The target is a cyclase, with this sequence: MVYVLIRHVVEDFSKWKPGFDEHGSTRKKSGSKGGMLFRTSDDPNSLAILFEWDTIENARKFTESAELKQKMEEVGVISKPEIIFLDKIEDVIV

The binder is an antibody Fv, and it starts as: VH: QVQLVQSGAEVKKPGASVKVSCKASGYTSVGKLTHWVRQAPGQGLEWMGRIVEASGDAKYAPRLQDRVTMTRDTSTSTVYMELSSLRSEDTAVYYCARLGFFLSSYWGQGTTVTVSS VL: DVVMTQSPLSLPVTLGQPASISCKSSQSLLESDGVIEFNWFQQRPGQSPRRLIYEVSNRASGVPDRFSGSGSGTDFTLKISRVEAEDVGVYYCMQRDFNFATFGQGTRLEIK

This is the structural model for those sequences.
Amino acid sequence: MVYVLIRHVVEDFSKWKPGFDEHGSTRKKSGSKGGMLFRTSDDPNSLAILFEWDTIENARKFTESAELKQKMEEVGVISKPEIIFLDKIEDVIV
Amino acid sequence: QVQLVQSGAEVKKPGASVKVSCKASGYTSVGKLTHWVRQAPGQGLEWMGRIVEASGDAKYAPRLQDRVTMTRDTSTSTVYMELSSLRSEDTAVYYCARLGFFLSSYWGQGTTVTVSS
Amino acid sequence: DVVMTQSPLSLPVTLGQPASISCKSSQSLLESDGVIEFNWFQQRPGQSPRRLIYEVSNRASGVPDRFSGSGSGTDFTLKISRVEAEDVGVYYCMQRDFNFATFGQGTRLEIK
């Protein structure tokens, strides 16, 4: 189990979100276990997504695919995505 | 397929302003980020700035920021670049471009602006 | 400000021979956050520019495989393995992030 942190800017969240949700079945088939979607407090179109993924191999295959690059442009991603692969060390209780 | 169609050629006097339009037509993607690039005769490409169509968020090249303004009309899928206090050195072909970070790359046909006394 | 410096500025080449164009950035493009992109553009005589290479080394759609890009950090290279007559034009490197972009000065490729 690995985590993937993605940061990017979208042109318009309300136009991006439906396309992101529609792509959810593809993410699940590619190994995604879900995650959390955040926006920055100062810019509602600057987004962060923390995904949980089954394996790093599947996460890399998905995030580096031409299909995802095409989808991102189609749904209105307008910055180069920052993509960071993470291993969870622990849950921080307090 | 997206086409970017720019307004026609302009002849201006020093000190005037010019406003160039760039209208998108055809199949429209959601991510509308338009760059403006100019090219003086015999010279290279100079990036002028970019605008996000939905929000109107614009960033300008530092050398031009005091004289350039970019705006948009989302209802007509049109962006505008206005350059004020024109000088002879502003004589150039002005291009708009939509440059996706991965795949898409669309350029307008260019607009010739001539500044002469 | 990131400055992009190309060399050579003029490149006469014999048909069928290789060509190589260098672009150097004044700042590393790798280190900030991975959000800086590097492109190569071609401008044929009398035409608007077109993108040849995105993400340093990926050919854009319809670009022949004789074009290749490489590099990292501050040093980037565009290569043409066998120059053809249709390759005449000016080649530009460009770096950008979400906010700003800069072009190199251009390299004029001519058949000698």

The site combines a helical stretch of the target (K69, Q70, M72, E73 and E74) with the loop from G76 to P81 and the strand that follows at E82. V9, E11, D12 and K15 lie alongside. Every structure and every verdict on binding here comes from computation, not from experiment. Numbering runs sequentially along each chain, and binder residues carry a VH or VL prefix, while target residues have none.

In the starting model, the CDR-H3 backbone from VH F101 to VH S104 hydrogen bonds to E73. Hydrophobic side chains from both antibody chains gather around I78, and VL E55 forms a salt bridge with K69. Each design below is made from the best design so far and compared with it.

What does VL V35W do in CDR-L1, where the valine rests against E82? The design is inferior to the start by the score. The tryptophan lies against K80 instead, and VL D33 gains a salt bridge to that lysine, but the backbone hydrogen bond between VL I36 and K80 disappears. The large ring may shift the loop at a cost the new contacts do not repay.

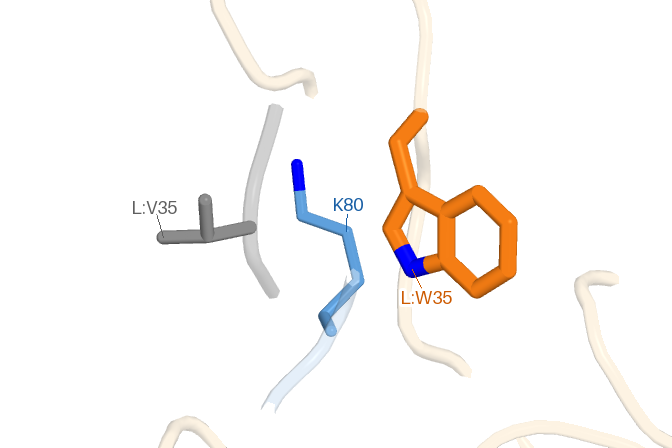
VL V35W beside target K80, with the old binder laid onto the new pose, the old side chain in gray, the new one in orange and the target in blue. Throughout, dashed lines are the polar contacts of just the one model drawn; the text counts only contacts that most of the models share.

How do two tyrosines fare, VH L33Y and VH F102Y? The leucine touches I78, while the phenylalanine lies against K69, M72, E73 and P81. By the score, the pair is inferior. VH Y33 still meets I78, and VH Y102 keeps K69, P81 and its backbone bond to E73, but no longer packs against M72 or E73. Added hydroxyls may suit these partly nonpolar spots poorly, though neither replacement can be blamed alone.

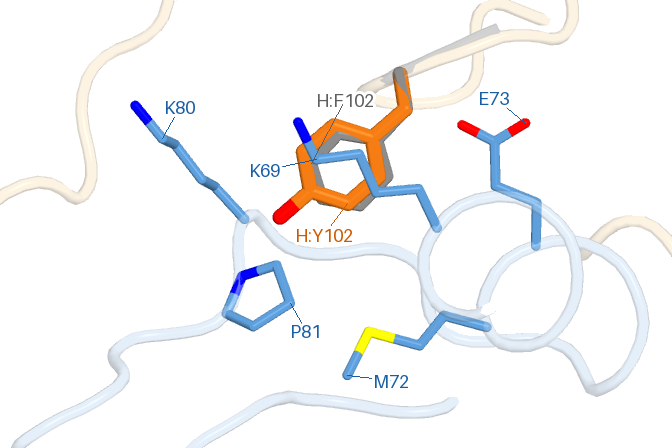
VH F102Y with target K69, M72, E73, K80 and P81.

What happens with VH G31S, at a CDR-H1 glycine that only grazes E11, E73, G76 and I78? The score is about level, so the starting design stays. The serine hydrogen bonds to the backbone of E73, while VH K32 now sits near K15, another positive charge. The bond and the repulsion may offset each other.

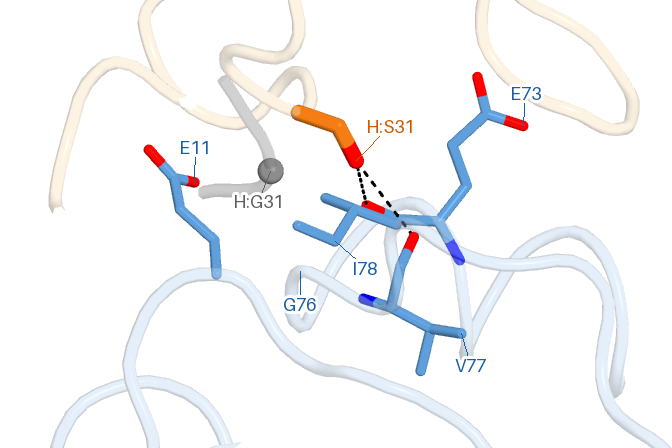
VH G31S with target E11, E73, G76, V77 and I78.

What about VH V52F, which enlarges a CDR-H2 valine in contact with I78? This design is far inferior by the score. The model cannot place the binder reliably, so there are no new contacts to interpret. One plausible reading is that the space beside I78 fits a small branched side chain but not a phenyl ring.

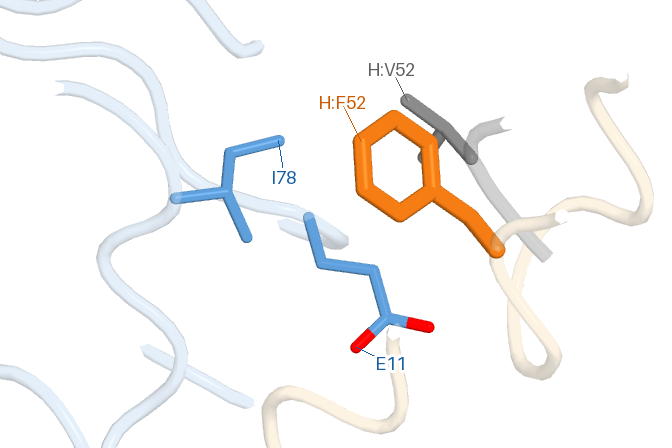
VH V52F with target E11 and I78.

How does the site respond to VH F101R? The phenylalanine lies along I78, S79 and K80, with its backbone bonded to E73. The result is inferior by the score. Arginine keeps the backbone bond but covers S79, K80 and P81, leaving I78. Elsewhere, VH F102 loses P81, VH K32 approaches K15, and VL E37 meets K80. Giving up a hydrophobic contact while placing a positive charge beside a lysine probably explains the drop.

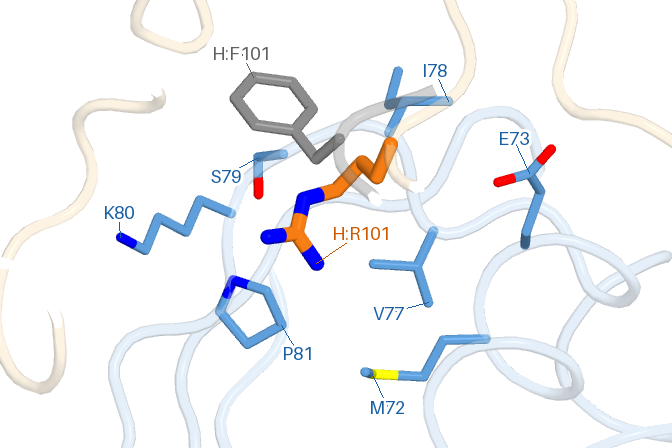
VH F101R with target M72, E73 and V77 through P81.

What comes of VH G100M, at a CDR-H3 glycine that hardly reaches E73? The score is essentially unchanged, and the replacement is not kept. Methionine packs against E73 and VH G31 gains a backbone bond to E11. However, VH F101 and VH F102 lose their backbone bonds to E73, and the latter also loses its packing there. The new contacts seem merely to replace the old ones.

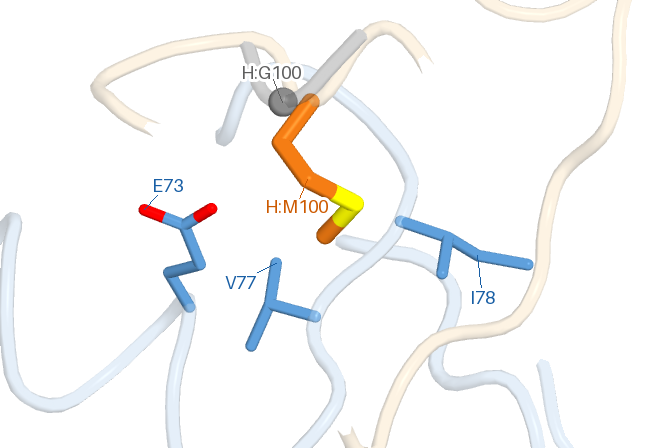
VH G100M with target E73, V77 and I78.

What if two glycines change together, through VH G31P and VL G34E? The first brushes E11, E73, G76 and I78, and the second brushes K80. This design scores about the same as the start, which remains the best design so far. The proline settles against E73, while the glutamate finds no lasting partner. VL V35 gains contact with K80 and VH A54 stops packing against E11, so gains and losses may balance.

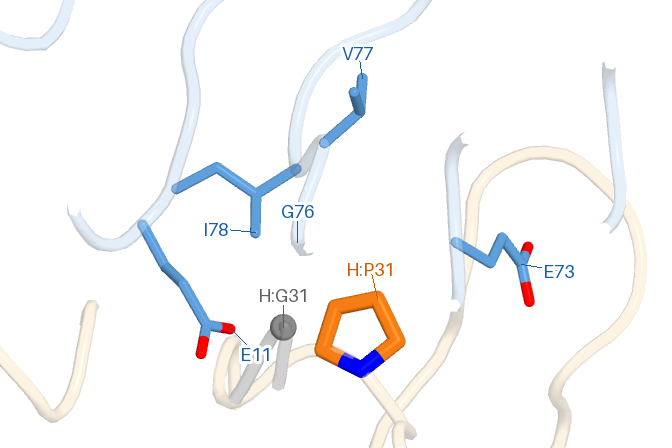
VH G31P with target E11, E73, G76, V77 and I78.

What does VL F98L do in CDR-L3, where the phenylalanine covers V9, I78 and S79? It is superior by the score, and this becomes the best design so far. Leucine touches the same residues, so the contacts alone do not explain the gain. A smaller aliphatic side chain may simply fit this largely hydrophobic patch more comfortably than a rigid ring.

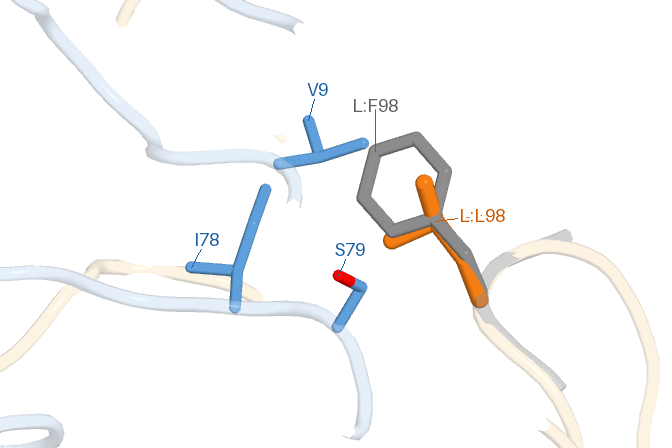
VL F98L with target V9, I78 and S79.

How does VL N58M fare alongside VL L98G? The CDR-L2 asparagine has only a glancing contact with K69, while the leucine sits on V9, I78 and S79. By the score, the design is far inferior, and it has no dependable modelled pose. Stripping the side chain from a hydrophobic contact is the likelier cause, although the methionine could contribute.

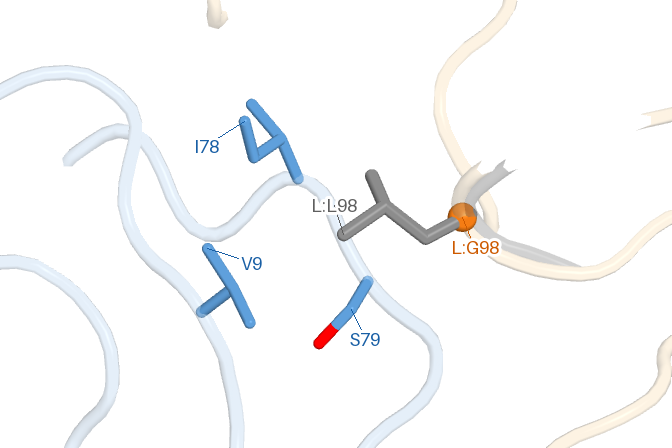
VL L98G with target V9, I78 and S79.

What follows from removing two negative charges in CDR-L1, with VL D33I and VL E37Q? The aspartate is just within reach of E82, and the glutamate just within reach of K80. The pair proves inferior by the score. Both new residues remain equally peripheral, so direct contacts offer no explanation. A weaker long-range attraction to K80 is one possibility.

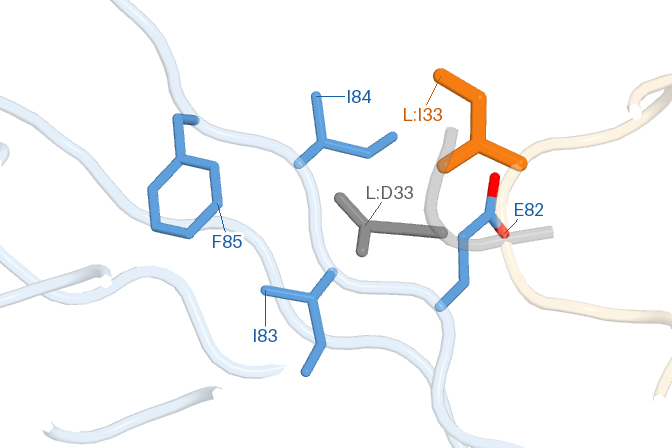
VL D33I with target E82, I83, I84 and F85.

What about two prolines, VH G31P and VL I36P? The glycine lightly touches E11, E73, G76 and I78, and the isoleucine makes a backbone hydrogen bond to K80. This design is superior by the score, and both replacements join VL F98L in the best design so far.

VH P31 packs against E73 and VL V35 against K80. VL P36 loses the backbone bond, VH K32 stops packing against E11, and VH A54 loses both its bond and its packing there. Proline restricts backbone motion, so better-shaped loops might outweigh those losses. Since VH G31P brings no clear gain in its earlier pairing, the credit here belongs to the combination.

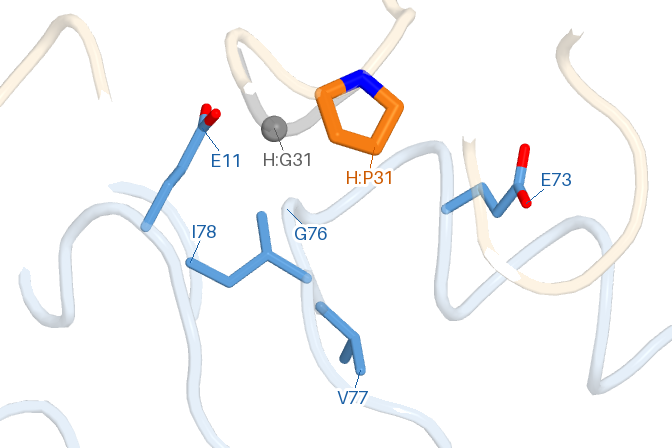
VH G31P with target E11, E73 and G76 through I78.

What does VH A54Y do, now that this CDR-H2 alanine only skims E11 and D12? The score stays about where it is, and alanine is retained. Tyrosine reaches E11, D12 and K15, and VH F102 picks up M72. Covering these charged residues may cost as much in displaced water as it earns in packing.

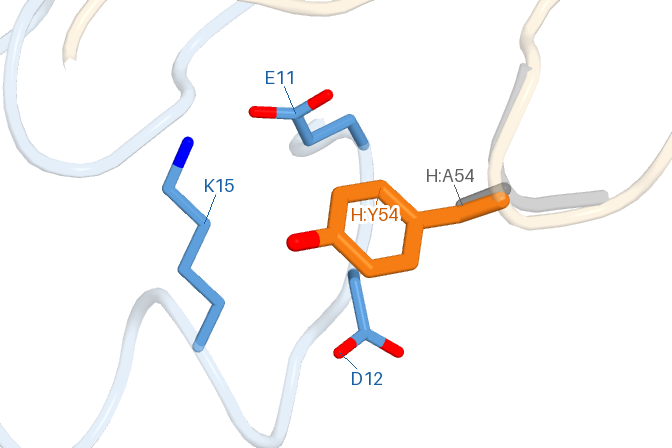
VH A54Y with target E11, D12 and K15.

How do the aromatic replacements VH S29F and VL L98Y work together? The CDR-H1 serine rests on E74, and the leucine on V9, I78 and S79. The outcome is far inferior by the score, with a pose too uncertain to read. Phenylalanine is tolerated at VL 98 in the starting design, so tyrosine's hydroxyl may be a problem, but so may the new bulk beside E74.

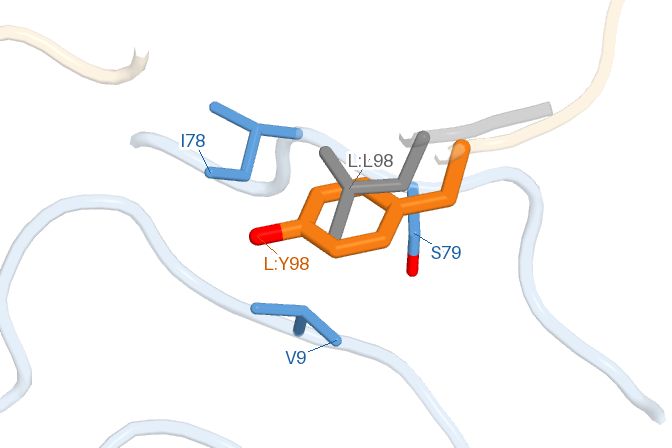
VL L98Y with target V9, I78 and S79.

What happens with VH F101L? The phenylalanine still lies along I78, S79 and K80 and bonds to E73 through its backbone. By the score, the design is superior, and the leucine is carried forward. It preserves all those contacts and adds V77. Nearby, VH P31 gains I78, VH F102 trades packing against E73 and P81 for M72, and VL E31 takes over from VL V35 in packing against K80. Taken with the arginine result, this suggests a preference for a compact hydrophobic side chain that stays on I78.

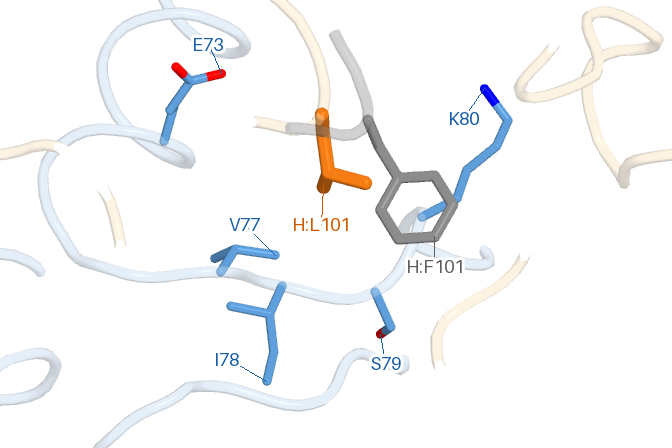
VH F101L with target E73, V77, I78, S79 and K80.

What does VH S29P change, where the serine touches E74? The design is on a par with the best design so far by the score, so serine stays. Proline touches E74 too. The position appears to tolerate a small rigid residue without benefiting from it.

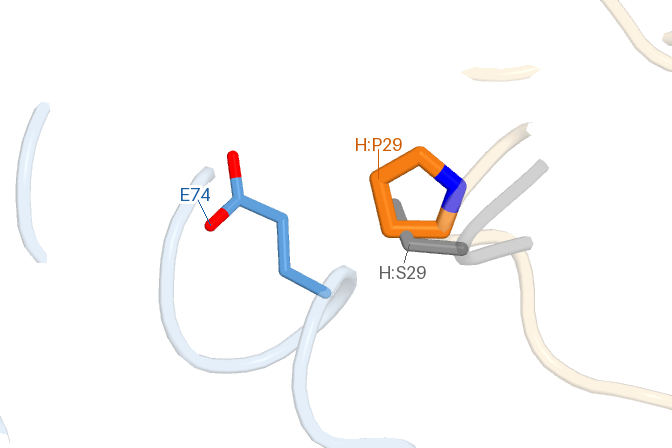
VH S29P with target E74.

How does VH V30W fare with VL L98Q? The CDR-H1 valine now only brushes E11, K15 and E73, while the leucine holds its place on V9, I78 and S79. The design is far inferior by the score and yields no trustworthy pose. A polar amide probably suits the hydrophobic patch poorly, though the bulky tryptophan cannot be ruled out as the cause.

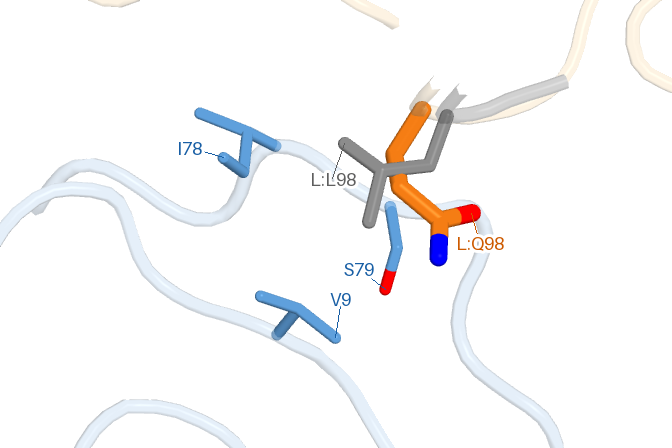
VL L98Q with target V9, I78 and S79.

What comes of VL E37D, which shortens a glutamate now lying against K80? The score shows no real difference, and glutamate is kept. Aspartate makes no persistent contact with the target but retains the negative charge, which hints that charge near K80 may matter more than this particular packing.

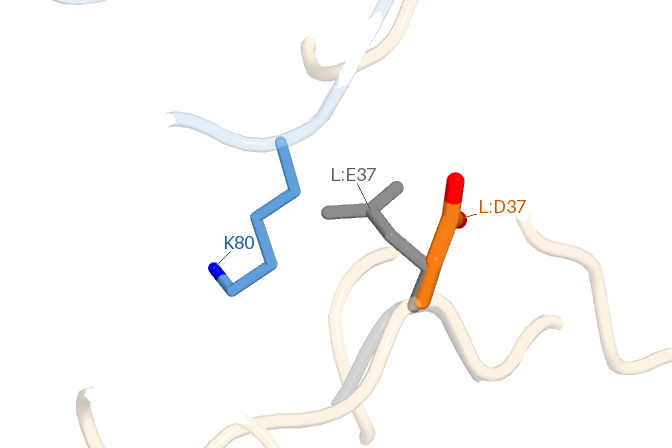
VL E37D with target K80.

The best design overall carries VH G31P, VH F101L, VL I36P and VL F98L. It is far superior to the start by the score, and its interface is predicted with moderate confidence. Its sequence is: VH: QVQLVQSGAEVKKPGASVKVSCKASGYTSVPKLTHWVRQAPGQGLEWMGRIVEASGDAKYAPRLQDRVTMTRDTSTSTVYMELSSLRSEDTAVYYCARLGLFLSSYWGQGTTVTVSS VL: DVVMTQSPLSLPVTLGQPASISCKSSQSLLESDGVPEFNWFQQRPGQSPRRLIYEVSNRASGVPDRFSGSGSGTDFTLKISRVEAEDVGVYYCMQRDLNFATFGQGTRLEIK

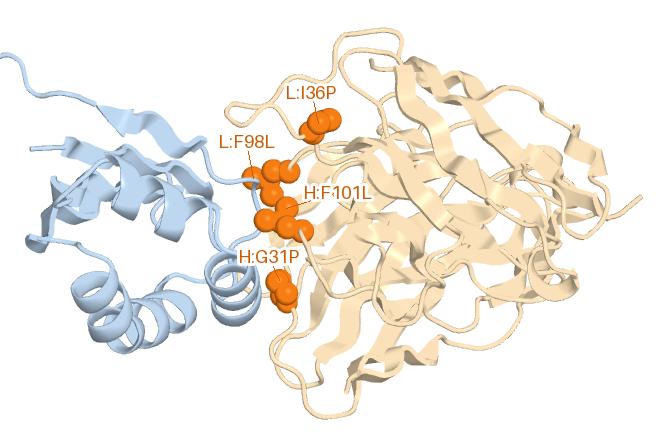
The whole final complex, with the target in pale blue, the binder in pale orange and the side chains that differ from the start as orange spheres.

For this target, the predictions favor a binder that holds E73 with the backbone of VH 101 to 104 and surrounds I78 with modestly sized hydrophobic side chains. Leucine is preferred to phenylalanine at both VH 101 and VL 98, with VH L33 and VH V52 completing the cluster. VH F102 and VH L103 cover the neighboring helix. Prolines at VH 31 and VL 36 are favored as a pair, and acidic residues complement the target's lysines, with VL D33 bridging to K80 and VL E55 to both K69 and K80.

The predictions argue against a large ring at VH 52 or VL 35 and against arginine at VH 101. With less certainty, because the replacements come in pairs, they also disfavor glycine or polar side chains at VL 98, tyrosines at VH 33 and VH 102, and neutralizing VL D33 and VL E37. Extra contact with the charged patch around E11 and D12 brings no clear predicted gain, and the fit around I78 appears to matter more.